The starting design is a nanobody directed at ribosome-binding factor A from Spirochaetota. Nothing here has been measured: every structure and every outcome is a computed prediction.

Target sequence: MNSSLRRQRLNRLICIEISKLLQKDLKDPRFDGEFITITRAEIKDDQKNADVFFTVLDHKKKKKIAEAFNSASAFIMRRLADVIKIRYIPVLHFFYDHDLKEADRIVDIINKEAKG

Starting nanobody: DVQLVESGGGLVQAGGSLRLSCAASGFTDDTYALYWGRQAPGKGREWVSGIQWIKGTTAYASSVKGRFTISRDNAKNTLYLQMNNLKPEDTALYYCVKPDPGNTPERAFTDDSTYWGQGTQVTVSS

In silico complex, binder last:
């Protein structure tokens, strides 16, 4: 398997499985009532670390949600090991997805110019 | 295979109410959300509301908050949109969507790969 394609597939699987855990298994009350999306995952070149990115609809909650994810990272890694058949599950680090927020700002600019 | 079939649209006077339904089938016991979207004539697609299927968390676009209510019936595998105090600007083709897990509300309605139902027409007259 091409290493680039394998990494892309693993990034996708990590994203999907964390999304499932968020709906069913992550019990931290900081997640309750929040509309959260896992937008992407990026396994690092060393294949021992991965960055996982999320958004939350209520932007004021981004720090609280990041803290909840990072406090759950060991649990999440154990659950990923049950479903992703690889030798080593990377250590997960969770971040708010600022790139999506920048995309929203660009859309607002385009819409304003179209109306103007 | 995911299948989404919308119904319940029609013609209604301003201030009136309609309840839309989306019969959903083919998705697994998963953590995905379902959304309502709409497209007015000559306009782009717009996210209206979303619900996380398992947790039941709801969210609304600012233009409909307080007037529309999203809900689900797990026994019937059906998504609903109760629309109250309808306005002429609510006139649109309404459709339900199962987004890919990585797609936010905004991106789910601009991504050509997103699955869309056929939609149900809502027309609000003055």
């Amino acid at each position: 398997m091409n290493s680039s394609l394998r990494r892309q597939r693993l990034n996708r699987l990590i994203c999907i499985e964390i999304s499932k855990l968020l709906q069913k298994d992550l019990k931290d009350p900081r997640f309750d009532g929040e509309f959260i999306t896992i937008t992407r995952a990026e396994i690092k070149d060393d294949q021992k670390n991965a960055d996982v990115f999320f958004t939350v609809l209520d932007h004021k909650k981004k720090k609280k949600i990041a803290e909840a994810f990072n406090s759950a990272s060991a649990f999440i890694m154990r659950r990923l090991a049950d479903v992703i058949k690889i030798r080593y599950i990377p250590v997960l680090h969770f971040f708010y997805d600022h790139d999506l927020k920048e995309a929203d700002r660009i859309v607002d600019i385009i819409n304003k110019e179209a109306k103007g | 295979d995911v299948q989404l079939v919308e119904s319940g649209g029609g013609l209604v006077q301003a201030g009136g109410s309609l309840r839309l339904s989306c019969a959903a089938s083919g998705f697994t016991d998963d953590t995905y959300a379902l959304y309502w979207g709409r497209q007015a004539p000559g306009k782009g697609r717009e996210w209206v509301s979303g619900i996380q299927w398992i947790k039941g968390t709801t969210a609304y676009a600012s233009s409909v908050k307080g007037r529309f209510t999203i809900s689900r019936d797990n026994a019937k595998n059906t998504l609903y949109l109760q629309m109250n105090n309808l306005k002429p600007e609510d006139t649109a083709l309404y459709y339900c969507v199962k987004p890919d897990p990585g797609n936010t509300p905004e991106r789910a309605f601009t991504d050509d790969s997103t699955y869309w139902g056929q939609g149900t027409q809502v027309t609000v007259s003055s």

Residues are numbered sequentially along each chain, not by an antibody scheme. The nanobody gathers Y35 of CDR1 and Q52, T57 and A59 of CDR2 around the target's F35, an aromatic residue on a strand. Its I54 and K55 lean on a target helix at Q23, and its framework W47 rests against target L57. In CDR3, P101 meets target I16, T104 lies across target T37, T55 and L100, and R107 also reaches that leucine. The loop's E106 sits near a like charge, target D104.

The first step makes the CDR3 edits P101W and T104M, and predicted affinity stays about level. The tryptophan extends beyond target I16 to R12, C15 and I38, while the methionine keeps target T55 and L100 but gives up T37. Elsewhere, binder Q52 gains a hydrogen bond to the backbone of target I36, and binder D100 gains a salt bridge with target R12. Why these additions bring no advantage is unclear. The starting sequence remains the working design.

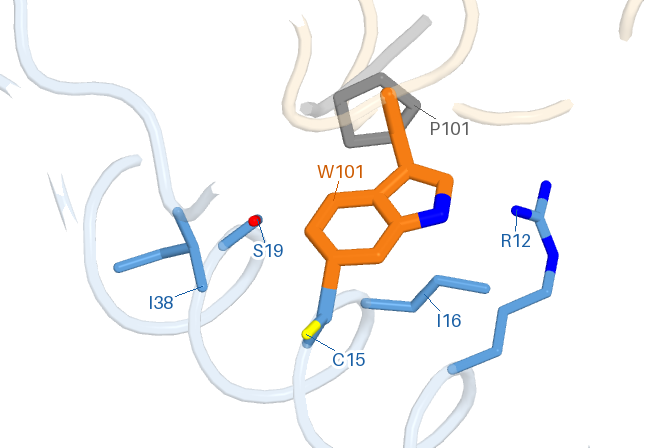
P101W is shown with target R12, C15, I16 and I38, with the old side chain gray, the new one orange and target residues blue. The close-ups each come from a single predicted structure, whose polar contacts are dashed; only those that persist from model to model count as bonds in the text.

Step two pairs T31A in CDR1 with T104G in CDR3 and comes out ahead in the prediction. Binder T31 only grazed target Q23, whereas the alanine settles against target K20 on the helix. The glycine sheds nearly all the packing that T104 provided. Binder Q52 and D100 gain the same bonds as in step one, so those alone are unlikely to explain the result. Smaller side chains may let the loops seat more comfortably, though neither edit is tested alone. Both enter the working design.

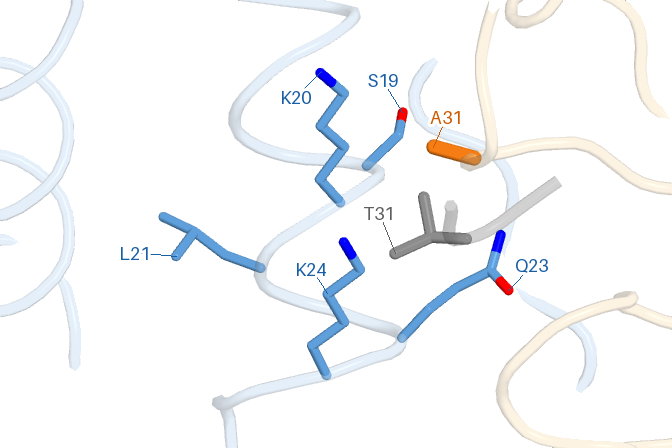
T31A is shown beside target S19, K20, Q23 and K24.

With W53Y in CDR2 and G102F in CDR3, step three leaves the prediction essentially unchanged. Either aromatic residue at binder position 53 merely brushes target Q23. The phenylalanine packs against target R12, C15, I16 and T39, far more than glycine could, but binder D100 loses its salt bridge to R12. New packing and lost charge pairing may offset each other. Neither edit is kept.

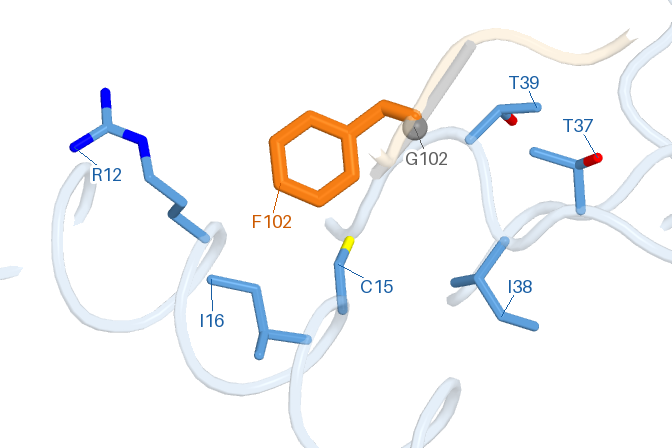
G102F is shown among target R12, C15, I16 and T39.

Step four introduces G50Y and T58Y in CDR2, and predicted affinity falls sharply. Both original residues lie at the fringe of target F35. The variant cannot be placed on the target with confidence, so its contacts are unknown. Two added rings may crowd the nanobody surface that receives F35. The working design stays as it is.

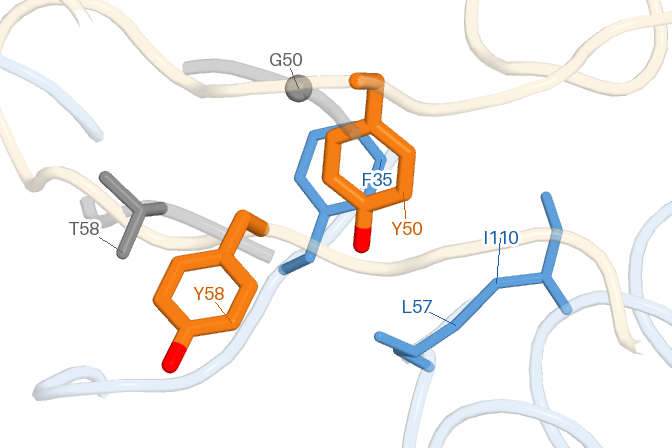
G50Y and T58Y are shown with target F35, L57 and I110.

Step five, Y32F in CDR1 with G102N in CDR3, is predicted to stabilize the complex. Binder residue 32, previously in marginal contact with target Q23, now hydrogen-bonds to it through the main chain, which needs no tyrosine hydroxyl. Where glycine skimmed the target strand, the asparagine bonds to target R12 and the backbone of I38 and rests on T39. These polar contacts plausibly outweigh the loss of packing between binder R107 and target L100. Both edits are carried forward.

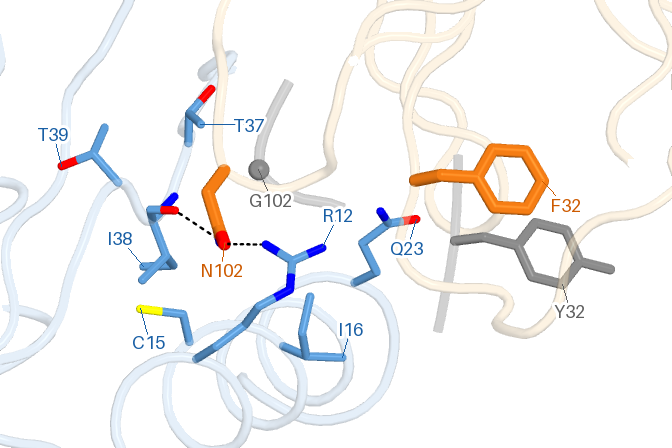
Y32F and G102N are shown with target R12, Q23, I38 and T39.

In step six, CDR3 receives N102P and A108V, and predicted affinity rises. The proline surrenders the asparagine's hydrogen bonds and only skims target T37 to T39, while binder position 108 has no lasting contact before or after. The binder also loses the D30 salt bridge to target K24, the F32 bond to target Q23 and the T57 contact with target G33. In exchange, binder D29 packs against target I16, and binder E106 lies on target L57 and hydrogen-bonds to H59.

The edited residues' own contacts do not explain the gain. Proline and valine both restrict the backbone, so they may favor a loop shape that places other residues well. The working design takes both edits.

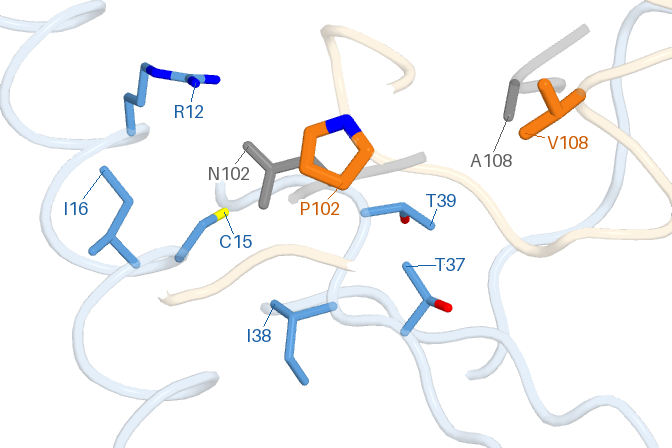
N102P and A108V are shown with target R12, T37, I38 and T39.

Step seven applies G104Q and R107L to CDR3 and comes out far behind in the prediction. In the working design, R107 packs against target T55 and D99 and hydrogen-bonds to target Y96 and the backbone of D97. A leucine side chain can make neither bond, and glutamine adds bulk where glycine lies close to target T37 and T55. No reliable pose emerges, and either edit could be responsible. Both are discarded.

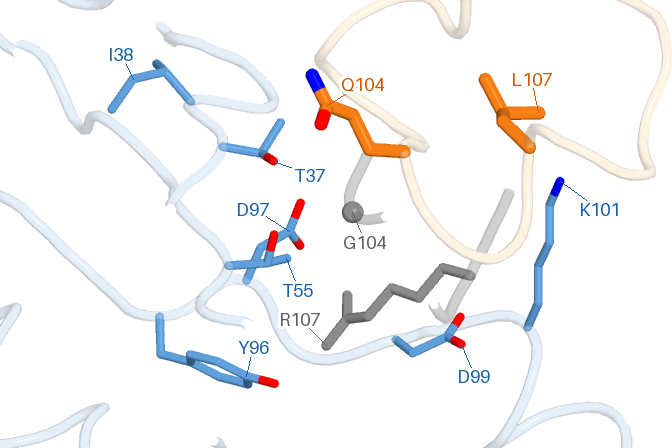
G104Q and R107L are laid onto the working design's pose near target T37, T55, Y96, D97 and D99.

The CDR2 edits I54G and A59G make up step eight, which is predicted to destabilize the complex greatly. Binder I54 packed against target Q23 and K24 and made a main-chain hydrogen bond to Q23; glycine retains only a glancing contact. At binder position 59, the methyl group that met target F35 is gone. Binder K55 gains a bond to the backbone of target L22, but binder R107 approaches the like charge of target R40. Lost nonpolar packing and a looser loop are likely costs, and the edits are dropped.

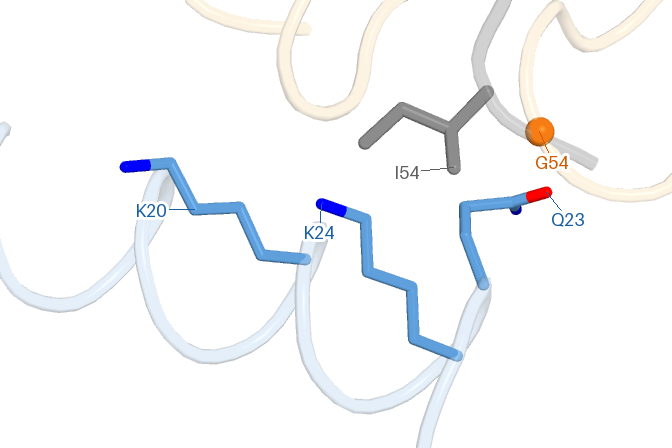
I54G is shown beside target K20, Q23 and K24.

Step nine changes CDR2 with Q52F and K55T, and predicted affinity falls steeply. The phenylalanine touches target F35 and Q23 but cannot replace the glutamine's hydrogen bond to the backbone of target I36. The threonine still meets target Q23, without the main-chain bond that K55 made. The nanobody shifts, gaining CDR1 contacts on the helix while its E106 leaves target L57 and H59. The lost bonds may have helped set its orientation. Neither edit is retained.

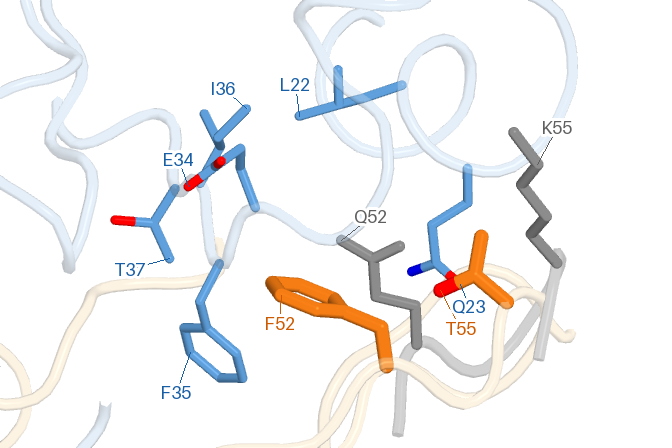
Q52F and K55T are shown with target Q23, F35 and I36.

G50F and I54S, also in CDR2, put step ten far behind in the prediction. Serine is too small and polar to reproduce the isoleucine's packing on target Q23 and K24, and phenylalanine places a ring where glycine just reached target F35. The model finds no dependable arrangement, as happened with the variant carrying G50Y. This suggests limited room at binder position 50, although both variants include a second edit. The working design is unchanged.

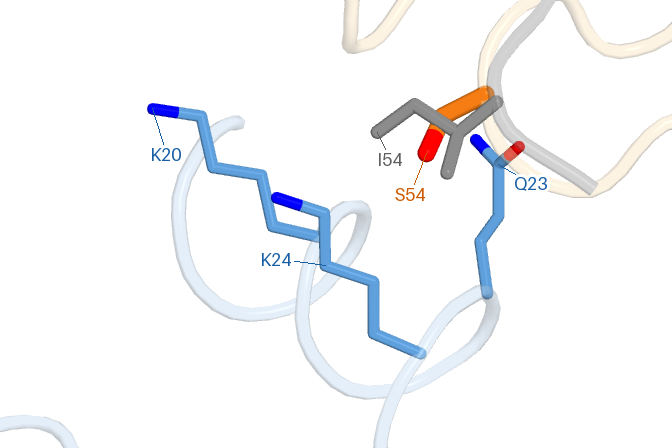
I54S is laid onto the working design's pose beside target K20, Q23 and K24.

Step eleven combines G50V in CDR2 with G104N in CDR3 and is predicted to destabilize the complex severely. Each new side chain firms up a faint contact, valine with target F35 and asparagine with target T55. However, binder Y35 and A59 lose their hold on target F35, and binder W47 parts from target L57. The added bulk may prop the surfaces apart, so that local gains cost more contact nearby. Both glycines stay.

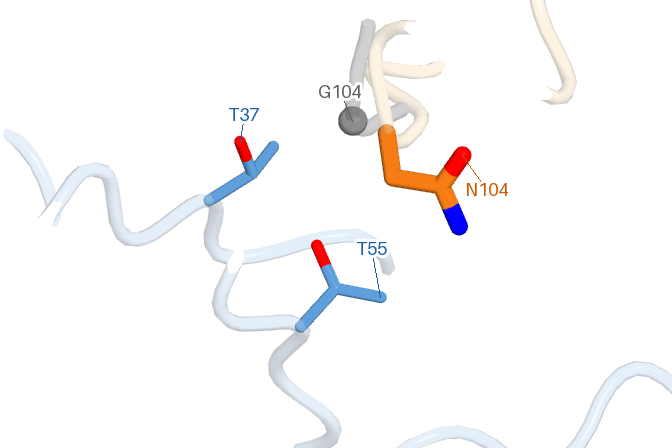
G104N is shown next to target T37 and T55.

For step twelve, the edits are A59E in CDR2 and P102V in CDR3, and predicted affinity falls. The glutamate keeps the alanine's contact with target F35 and adds L57, but it brings a charge to two nonpolar side chains. The valine packs against target C15 and T39 more than proline did. The pose moves, restoring some earlier contacts while separating binder P105 from target F35 and binder D29 from target I16. Either the charge or a changed loop shape could account for the decline, and the pair is set aside.

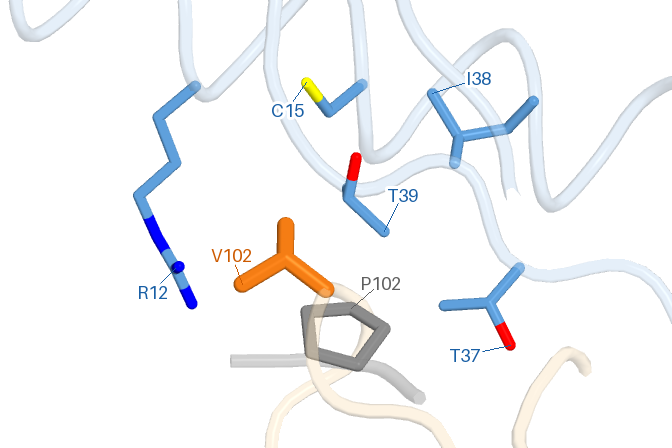
P102V is shown with target R12, C15 and T37 to T39.

Step thirteen, D100E with P102Q in CDR3, comes out behind in the prediction. The longer acid preserves the salt bridge to target R12, and the glutamine gains packing on target T39. Contacts are traded elsewhere: binder F32 regains its bond to target Q23, but binder K55 loses its own, and binder E106 slips off target L57. As in step twelve, more contact at position 102 accompanies a poorer result, consistent with proline serving to shape the loop. These edits are not adopted.

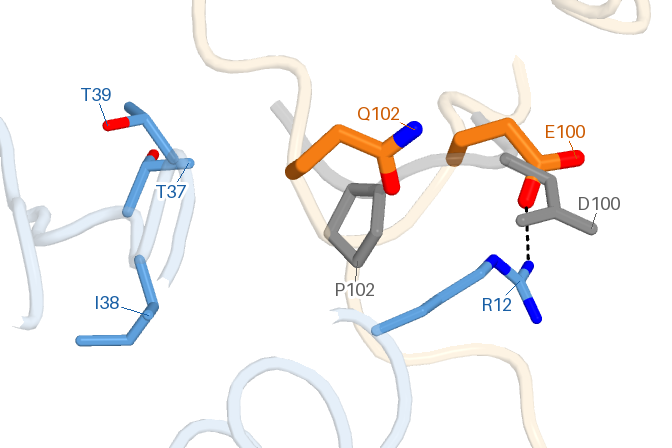
D100E and P102Q are shown with target R12 and T37 to T39.

Step fourteen makes I51L in CDR2 and R107K in CDR3, which together are predicted to destabilize the complex. Binder position 51 remains at the margin of target F35. The lysine forms a salt bridge with target D97 and still meets D99, but lacks the arginine's packing on target T55 and its bonds to target Y96 and the D97 backbone. The site appears to suit arginine's flat, multi-donor head better than positive charge alone, though I51L may contribute. Both edits are left out.

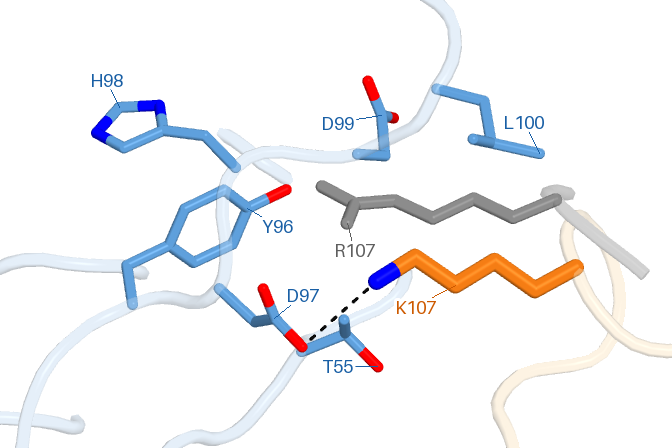
R107K is shown among target T55, Y96, D97 and D99.

When step fifteen introduces Y35S in CDR1 and D111W in CDR3, predicted affinity falls a long way. The serine loses the tyrosine's contact with target F35, while the tryptophan finds target V107 from a position that had no steady partner. The nanobody repositions, and its E106 and R107 lose their hydrogen bonds to target H59 and Y96, respectively. A new peripheral contact seems a poor exchange for aromatic packing at the center. The working design takes neither edit.

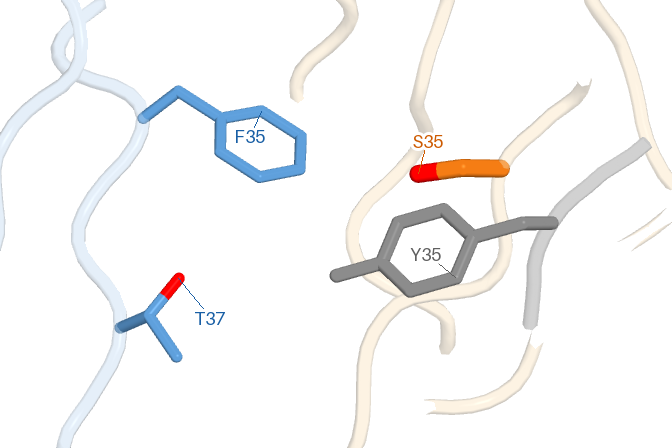
Binder edit Y35S is shown beside target F35 and T37.

Step sixteen joins Y35L in CDR1 to E106Q in CDR3 and comes out far behind in the prediction. Leucine is nonpolar, yet it hardly reaches target F35. The glutamine gives up the glutamate's contacts with target L57 and H59 and merely grazes target D104. As the pose shifts, binder R107 also loses its bonds to target Y96 and D97. Both replacements of binder Y35 thus accompany large losses, suggesting a role for its ring, though removing the acid may matter too. The edits are rejected.

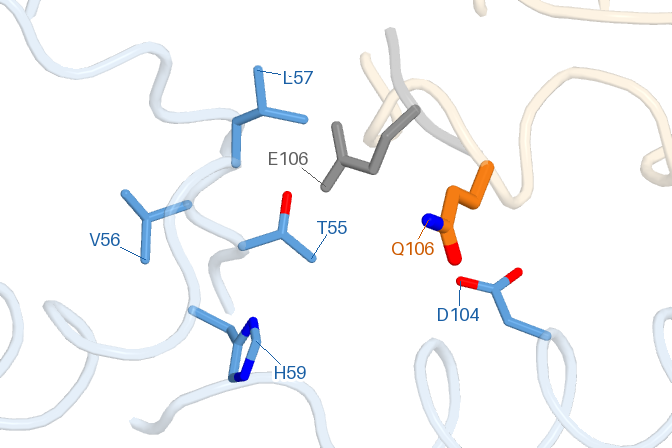
E106Q is shown with target L57, H59 and D104.

The best design overall is the one reached in step six. It carries T31A, Y32F, G102P, T104G and A108V, has a confidently modelled interface, and comes out far ahead of the start in the prediction.

Final nanobody: DVQLVESGGGLVQAGGSLRLSCAASGFTDDAFALYWGRQAPGKGREWVSGIQWIKGTTAYASSVKGRFTISRDNAKNTLYLQMNNLKPEDTALYYCVKPDPPNGPERVFTDDSTYWGQGTQVTVSS

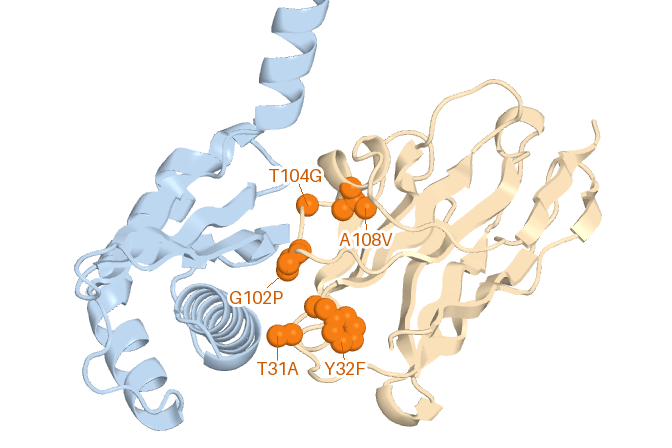
The final complex is shown with the target pale blue, the binder pale orange and side chains that differ from the start as orange spheres.

The predictions favor a binder that fits closely around target F35, using aromatic Y35, compact A33, A59 and P105, and a Q52 amide that also bonds to the target's strand backbone. Against the target helix, they favor small A31, nonpolar I54, and main-chain bonds from I54 and K55 to target Q23. Charged binder residues secure the edges: D100 pairs with target R12, E106 bonds to target H59 and joins W47 on target L57, and R107 bonds to target Y96 and D97. Glycine at binder positions 50 and 104 and proline at 102 are favored despite making little contact.

Because the edits come in pairs, each single preference is an inference. Taken together, the predictions argue against adding bulk at binder position 50, removing the ring at 35, shrinking 54, or giving up the hydrogen-bonding groups at 52, 106 and 107. They favor preserving the fit of the whole interface over adding contacts at any one residue.